A helical binder that meets an immunoglobulin-like fold has to cover nonpolar side chains on strands and loops while finding partners for the polar groups it cuts off from water. Here the target was a bacterial Ig-like domain-containing protein from Nocardioides, and the binder was an 86-residue minibinder. All structures and effects on binding came from computation rather than measurement.

Target: MSSARSASLLVAGVLGLVPTGGGAAYAVPATANATTTTTVVSLSTVQSVYGQAVTATASVTSSAGAPNGDVYFAVDNLNIKANLLGNGTASVVLPRLHVGSHPVVATFVQYPDPTVTSTSAPVDWVVQQVRTRVAVQVTGRRTTGPTAVRAQVDGEYGTRPSGRVRVVLHRTGTRRTVRVVVPVDATGLAVAPFGRLRRGAYRAVVTYTGDPDHLRQRRVERFRVSGT

Starting binder: MSIEDFIKYFKEYSKNDSDEGKEMLKLLEEFMKNPDDPEKIDEFEQKFQKLFAKLREKNGDGKKYDDVEMLRVKFLQMITRLRAKQ

Structure prediction before any mutation:
Amino acid sequence: MSSARSASLLVAGVLGLVPTGGGAAYAVPATANATTTTTVVSLSTVQSVYGQAVTATASVTSSAGAPNGDVYFAVDNLNIKANLLGNGTASVVLPRLHVGSHPVVATFVQYPDPTVTSTSAPVDWVVQQVRTRVAVQVTGRRTTGPTAVRAQVDGEYGTRPSGRVRVVLHRTGTRRTVRVVVPVDATGLAVAPFGRLRRGAYRAVVTYTGDPDHLRQRRVERFRVSGT
Amino acid sequence: MSIEDFIKYFKEYSKNDSDEGKEMLKLLEEFMKNPDDPEKIDEFEQKFQKLFAKLREKNGDGKKYDDVEMLRVKFLQMITRLRAKQ
Repeated sequence: MSSARSASLLVAGVLGLVPTGGGAAYAVPATANATTTTTVVSLSTVQSVYGQAVTATASVTSSAGAPNGDVYFAVDNLNIKANLLGNGTASVVLPRLHVGSHPVVATFVQYPDPTVTSTSAPVDWVVQQVRTRVAVQVTGRRTTGPTAVRAQVDGEYGTRPSGRVRVVLHRTGTRRTVRVVVPVDATGLAVAPFGRLRRGAYRAVVTYTGDPDHLRQRRVERFRVSGT
Repeated sequence: MSIEDFIKYFKEYSKNDSDEGKEMLKLLEEFMKNPDDPEKIDEFEQKFQKLFAKLREKNGDGKKYDDVEMLRVKFLQMITRLRAKQ
């Protein structure tokens, strides 16, 4: 902000677009004072699913030409610094956050005068539950040993679900079902044991029941148990 | 950042006994008596910014300067949130 000799310079009104002719245009303009900036934040998407990558971009404009400085992206209790590029933008890939609403704000701080700042309006980032994939494998399909139903559960964007898998097993030609519920382990695997099964055709309904960040998913697997 | 989250962060930062830190804490306590008045928000920001400027001059360059700058950014974000509620 240029310092003007304030009160004594209110001659000829405001120094708007007065043409140069002698001295007034070469003097300190009474109205040209401080650099102002404006910061706007945008997201690559405002709605995403858990684990999907989202990029926040801040755009900074300045009354004094090309802005120079840093941008701080706030989301939840995090603040992420990014350098402003020559085109007046800064970008960051946002951290993985749980399902919910996460307002994103960007603050520009100028270099070399850090008193020049601007802060954006918030943009709501909504994270939704992600679809899951369930891969089913049946092991030990012989009457002579135990049978197990293994379910590998993964989030569509590479996250590891928690929670439980329910397996309902039905032998064709009978009225009975057997139900086993097992946890999903730290690797995304659930193993439902059934012990030794009688010979025959089976239908397994495998259900991952979801967690706060992952949607439920259901698969049907058919298999046979053979004699010796 | 909420005003409550800022106060929590500030108290961890201000464990060092600076005169400016003590003044800032006093200003925070006074402001919390009337946090919804836009003129009080403006006065509060103006006074806090002056104290940030004094801290910047005292600490010079280096780690303490960076710590003061991060505190100031969090303060600005909190103030913007307060004004948005008006």

Each mutant was made from the baseline, the best design at that point, and compared with it. All changes were in the binder. The starting design, which served as the first baseline, could not be placed on the target with confidence.

## Mutant 1

Val73→Pro/Lys74→Tyr was predicted to weaken binding. Both changes lay in helix 4, and neither baseline nor mutant had a reliable placement from which to read contacts. Proline lacks the backbone NH that a helix uses for hydrogen bonding, so it may have disturbed this one.

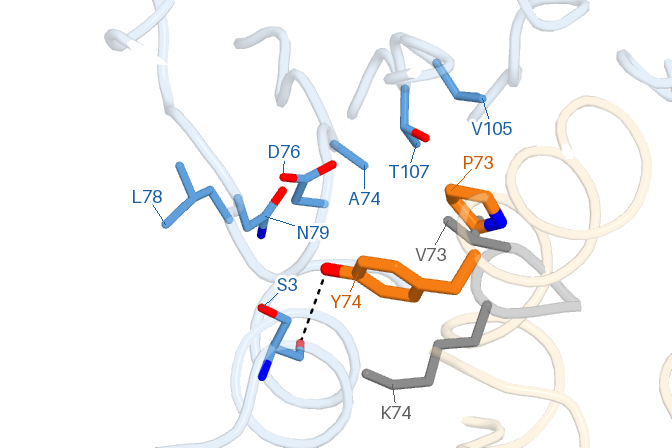
Val73→Pro/Lys74→Tyr near target Ala74, Asn79 and Thr107, with the old binder laid onto the new pose (old side chains gray, new ones orange, target residues blue). Throughout, dashed lines are the polar contacts of just the one model drawn; the discussion ignores those that don't recur across predictions.

## Mutant 2

Asp5→Glu/Val73→Thr was expected to hurt. It lengthened an acidic side chain in helix 1 and replaced a methyl group with a hydroxyl in helix 4. The binding geometry remained uncertain, so no contact could account for the result.

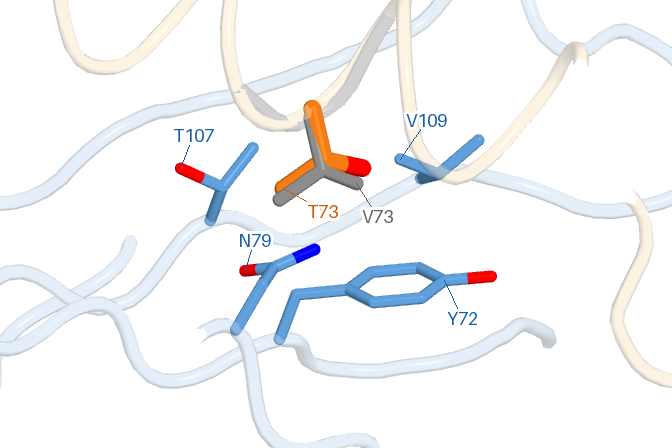
Val73→Thr with target Tyr72, Asn79, Thr107 and Val109, the old binder superposed on the new pose.

## Mutant 3

Arg56→Val/Gln77→Lys was a poorer predicted binder. Helix 3 lost a long, positively charged side chain, while helix 4 gained one in place of a neutral amide. Neither could be assigned a partner on the target.

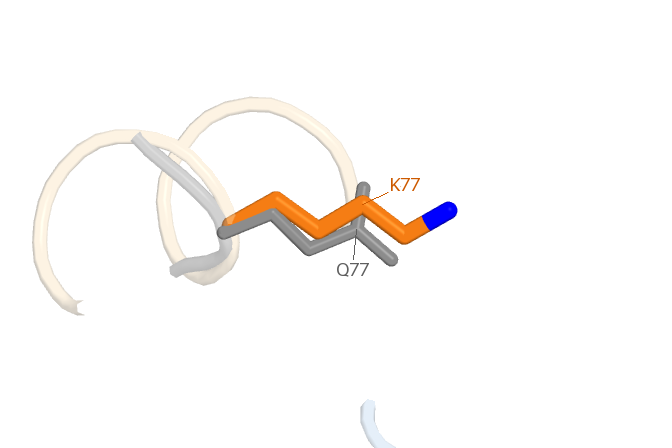
Gln77→Lys, with the old binder laid onto the new pose and no target residue near enough to draw.

## Mutant 4

Val73→Tyr/Leu76→Tyr was predicted to impair binding. Two aromatic rings, about a turn apart on helix 4, offered more surface to bury but also needed more room. No dependable pose emerged to show whether that bulk was the problem.

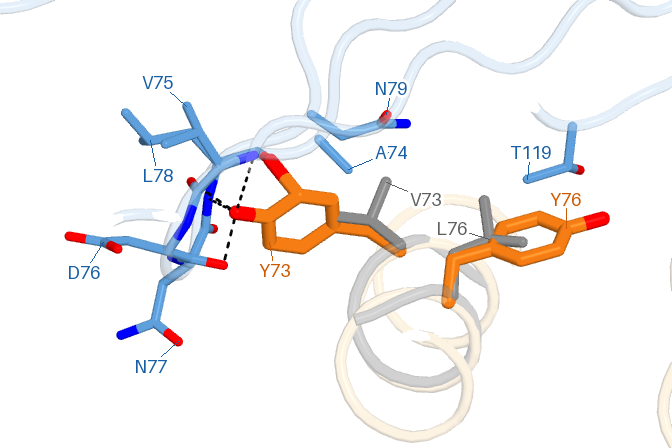
Val73→Tyr/Leu76→Tyr near target Ala74, Asp76, Asn79 and Thr119, the old binder overlaid on the new pose.

## Mutant 5

With Met70→Leu/Gln77→Glu, the design was expected to be a weaker binder. In helix 4, a flexible nonpolar side chain became branched, and an amide became a carboxylate that could accept hydrogen bonds but not donate them. The contacts were too uncertain to implicate either change.

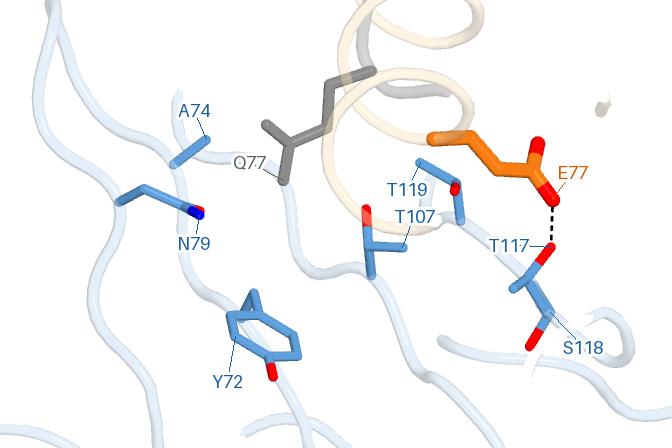
Gln77→Glu with target Tyr72, Ala74, Asn79 and Thr107.

## Mutant 6

The prediction for Lys74→His/Gln77→Tyr was weaker binding. Rings replaced two flexible polar side chains on helix 4. The binder still had no well-defined position on the target, leaving the cause open.

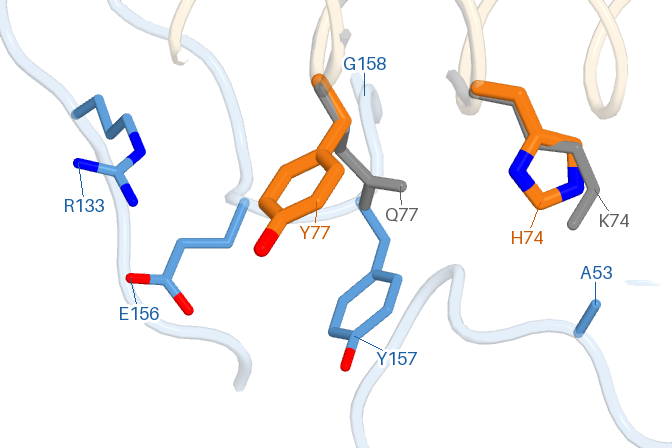
Lys74→His/Gln77→Tyr near target Arg133, Glu156 and Tyr157, the old binder laid onto the new pose.

## Mutant 7

Leu76→Ser/Thr80→Gln was expected to hurt binding. Serine removed nonpolar surface from helix 4, and glutamine put a longer polar group one turn further along. There was no trustworthy interface against which to judge them.

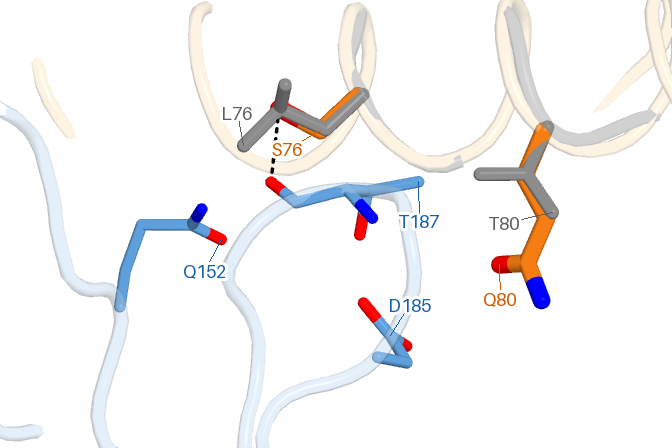
Leu76→Ser/Thr80→Gln near target Gln152, Asp185 and Thr187, the old binder superposed on the new pose.

## Mutant 8

Glu69→Lys/Arg72→Lys/Leu76→Glu gave a poorer predicted binder. Along one side of helix 4, it reversed a charge, exchanged a guanidinium for an amine and made a nonpolar position acidic. With the pose unresolved, the loss could not be traced to any of these.

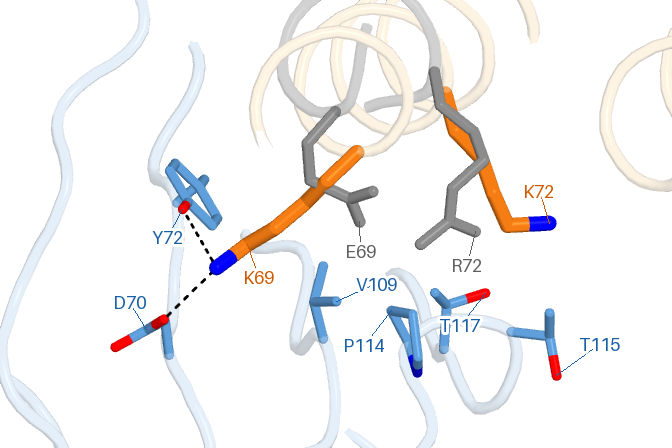
Glu69→Lys/Arg72→Lys with target Asp70, Tyr72, Pro114 and Thr115.

## Mutant 9

Glu69→Asp/Val73→Ile was predicted to weaken binding. Both helix 4 changes were conservative, shortening an acid by one carbon and enlarging a branched side chain by one. No reliable contacts were available to explain the result.

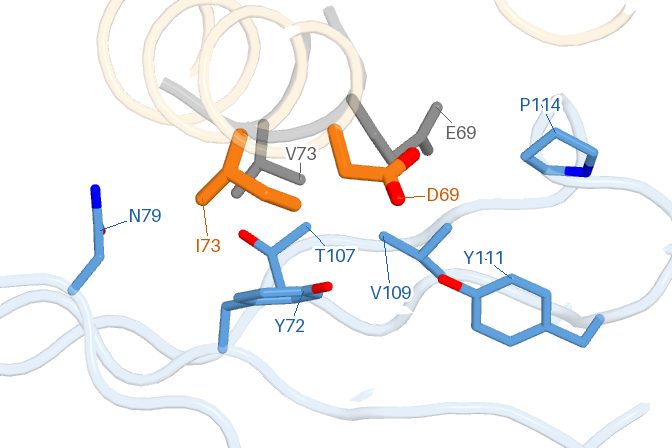
Glu69→Asp/Val73→Ile with target Tyr72, Thr107, Val109 and Pro114.

## Mutant 10

Asn16→Ser/Glu69→Leu/Lys74→Arg was predicted to leave binding about the same, and the baseline was kept. It shortened a loop side chain and, in helix 4, made position 69 nonpolar while keeping position 74 positive. The placement stayed uncertain, and the changes could have been individually neutral or offset one another.

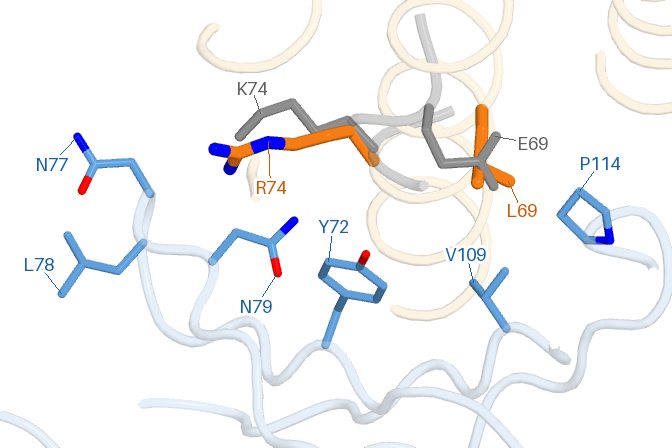
Glu69→Leu/Lys74→Arg with target Tyr72, Asn79, Val109 and Pro114.

## Mutant 11

Val73→Ile/Gln77→Asn was expected to be a weaker binder. Isoleucine added bulk to helix 4, while asparagine kept the amide at position 77 but shortened its reach. The model was too uncertain to show which mattered.

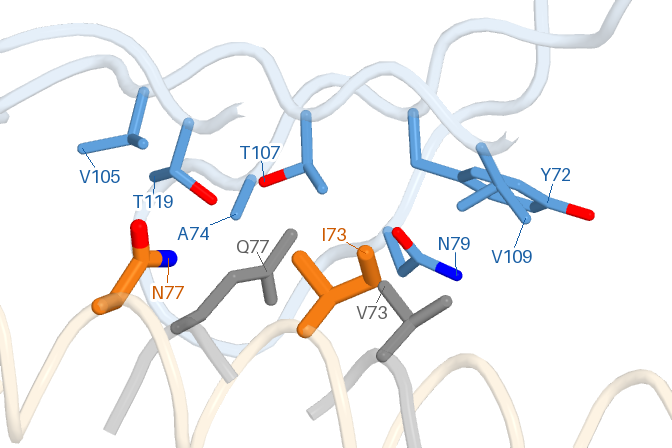
Val73→Ile/Gln77→Asn with target Tyr72, Ala74, Asn79 and Thr107.

## Mutant 12

Lys74→Arg/Thr80→Asp was predicted to impair binding. Aspartate brought a negative charge to helix 4 and is generally unfavorable within helices. That may have contributed, although there were no dependable contacts to consult.

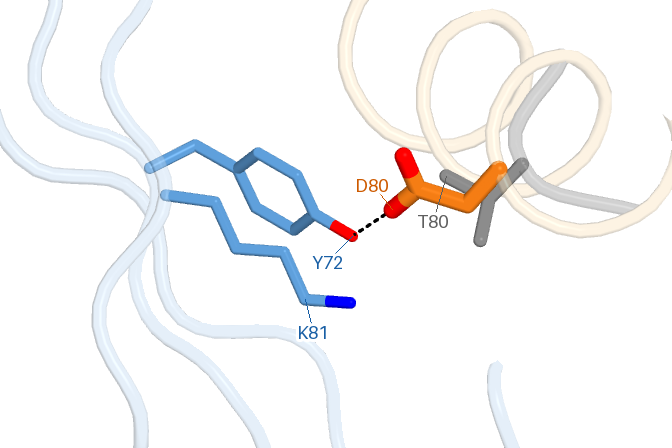
Thr80→Asp near target Tyr72 and Lys81, the old binder overlaid on the new pose.

## Mutant 13

Glu69→Met/Val73→Met also made a poorer predicted binder. Two flexible, nonpolar side chains on successive turns of helix 4 did not settle the binder onto a definite site, and the reason for the decline was unclear.

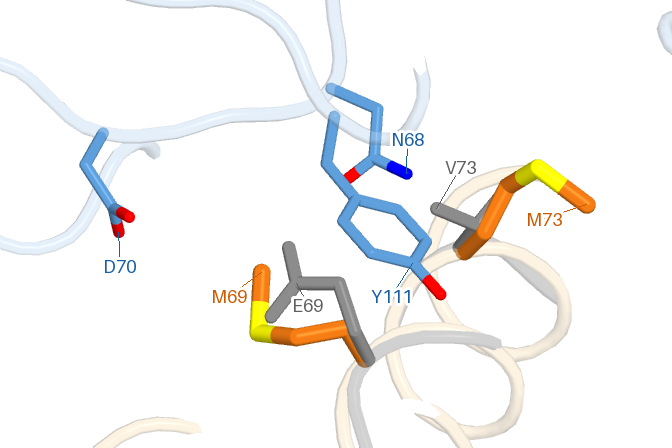
Glu69→Met/Val73→Met near target Asn68, Asp70 and Tyr111, the old binder laid onto the new pose.

## Mutant 14

Arg56→Asp/Arg72→Val/Val73→Met was expected to hurt. It removed an arginine from each of helices 3 and 4, made the binder more negative and lengthened side chain 73. No convincing pose was found that could separate these effects.

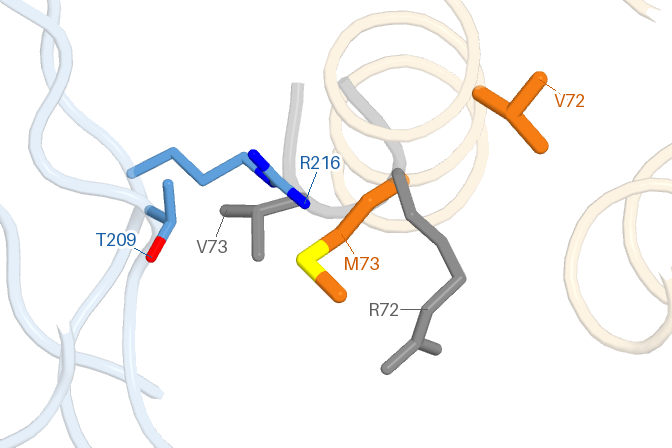
Arg72→Val/Val73→Met near target Thr209 and Arg216, the old binder superposed on the new pose.

## Mutant 15

Asp5→Asn/Gln46→Glu was predicted to improve binding and became the baseline. Where the starting design had no reliable placement, this one had identifiable contacts. In helix 1, the binder's Asn5 formed a hydrogen bond with the target's Asn77, a loop residue. Glu46, in helix 3, had no persistent partner on the target.

An amide can both donate and accept hydrogen bonds, and it may have suited this loop better than an acid, since the loop also carried the target's Asp76. The two changes came together, however, so neither could be credited alone.

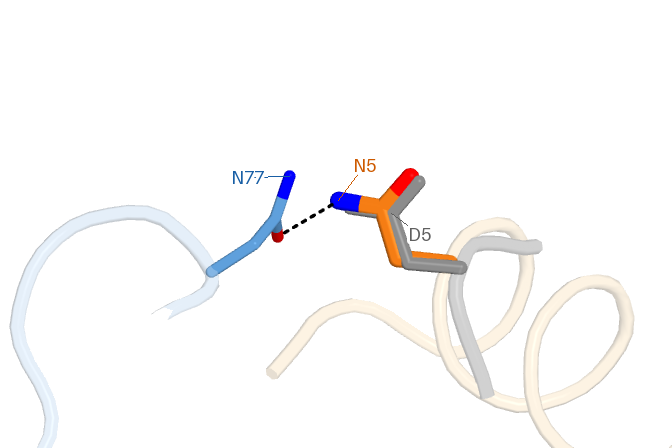
Asp5→Asn with target Asn77.

## Mutant 16

Arg56→His/Arg72→Lys/Val73→Leu was predicted to weaken binding greatly, and the baseline was retained. All three original residues had touched the target. The binder's Arg56, in helix 3, had rested against the target's loop residue Pro114. Its Arg72, in helix 4, had lain against the same proline and hydrogen-bonded to its backbone. Its Val73 had fitted against Tyr72 and Thr107 on the target's strands.

The mutant could no longer be placed with confidence. Histidine lacked arginine's reach, lysine kept the charge without the broad guanidinium group, and leucine was larger than valine and branched differently. Disturbing the loop and strand contacts at once probably caused the loss, though each change's share was unknown.

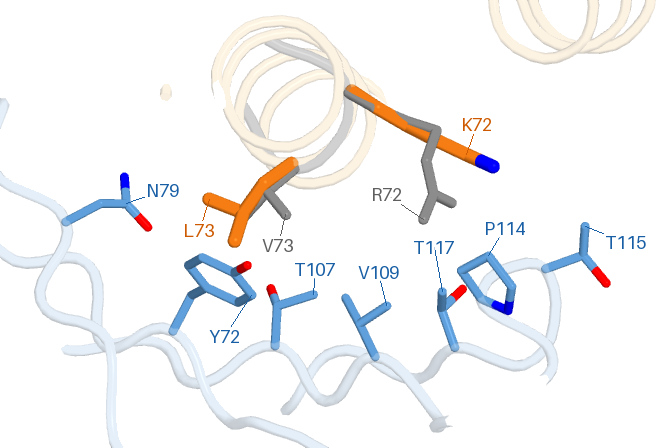
Arg72→Lys/Val73→Leu with target Tyr72, Thr107, Pro114 and Thr115, the mutant laid onto the baseline's pose.

## Mutant 17

Gln49→Glu/Asp66→Glu was a better predicted binder and was carried forward as the baseline. Neither position 49 in helix 3 nor position 66 in helix 4 made lasting contact with the target, before or after, so direct contacts did not explain the gain. Glutamate favors helices more than aspartate does, and an indirect effect on helix 4 was possible.

Elsewhere, the binder's Glu69 came to lie against the target's Tyr72 and hydrogen-bond to it, while also approaching the like charge of the target's Asp70. The binder's Arg72 stopped packing against target Pro114. The hydrogen bond from binder Asn5 to target Asn77 also disappeared, which suggested that it was dispensable.

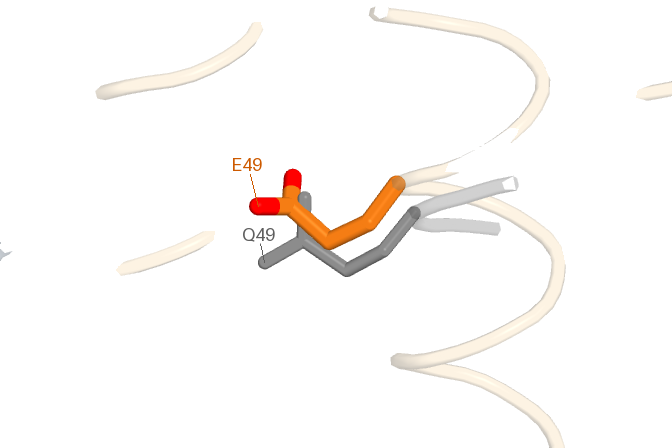
Gln49→Glu, with no target residue close enough to draw.

## Mutant 18

Lys50→Ala/Glu69→Ile/Thr80→Ser was predicted to strengthen binding greatly and became the baseline. Position 50, in helix 3, had no steady contact in either design. In helix 4, Glu69 had touched and hydrogen-bonded to the target's Tyr72, close to the target's Asp70, whereas Ile69 sat against the target's Pro114. Thr80 had leaned on the target's Thr119, whereas the smaller Ser80 hydrogen-bonded to the backbone of target Ser120.

The pose shifted as well. The binder's Tyr65 joined Ile69 on target Pro114, and both arginines moved from that proline to target Thr115, with Arg56 packing against it and Arg72 hydrogen-bonding to its backbone. The binder's Met70 lost contact with target Asn79.

Removing a charge repulsion and covering the proline ring with nonpolar side chains may have helped, as may the new backbone hydrogen bond. None of the three changes was isolated, and leucine or methionine at position 69 had brought no gain in other combinations on the starting design. Any benefit of isoleucine could therefore have depended on its shape or on the accompanying changes.

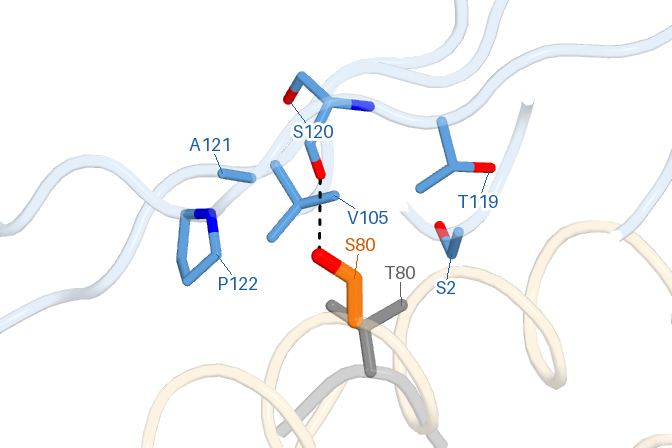
Thr80→Ser with target Thr119, Ser120, Ala121 and Pro122.

## The resulting design

Mutant 18 was the best design overall, a far better predicted binder than the start, with a confidently modelled interface. It carried Asp5→Asn/Gln46→Glu from mutant 15, Gln49→Glu/Asp66→Glu from mutant 17 and its own Lys50→Ala/Glu69→Ile/Thr80→Ser.

Final binder: MSIENFIKYFKEYSKNDSDEGKEMLKLLEEFMKNPDDPEKIDEFEEKFEALFAKLREKNGDGKKYEDVIMLRVKFLQMISRLRAKQ

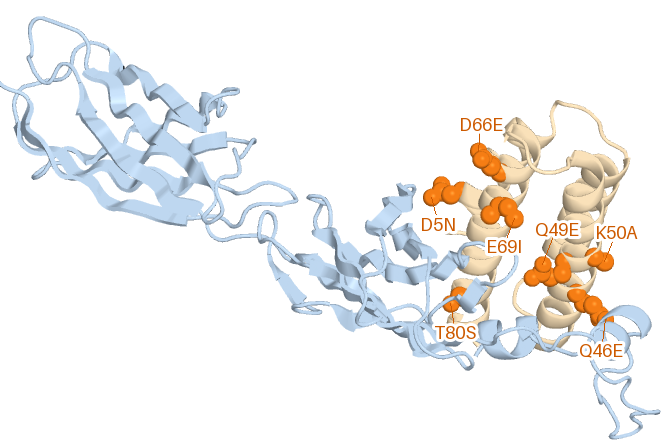
The final complex, with the target pale blue, the binder pale orange and side chains that differ from the start shown as orange spheres.

## What the predictions favored

The predictions favored helix 4 lying across the target's strands and adjoining loops. At one end, the binder's aromatic Tyr65 and nonpolar Ile69 covered target Pro114, while the long side chains of Arg56 and Arg72 reached target Thr115.

The middle called for nonpolar side chains beside a neutral amide. The binder's Met70 and compact Val73 met target Tyr72, with Val73 also touching target Thr107. The binder's Gln77 hydrogen-bonded to the target's Tyr72 backbone, Asn79 and Thr107, and lay against its Ala74 and Val105.

At the other end, the binder's Ser80 supplied a small hydroxyl side chain for the backbone of target Ser120. Its long Arg81 lay along target Pro103 and Val105, and its small Ala84 met target Pro122.

The predictions argued against replacing the binder's Arg56, Arg72, Val73 or Gln77, even conservatively. Every mutant that did so was a poorer predicted binder, although each carried several changes and most lacked a reliable pose to begin with. They also suggested avoiding an acid at binder position 69, where it could approach the target's Asp70, and keeping that side chain nonpolar to meet the target's Pro114.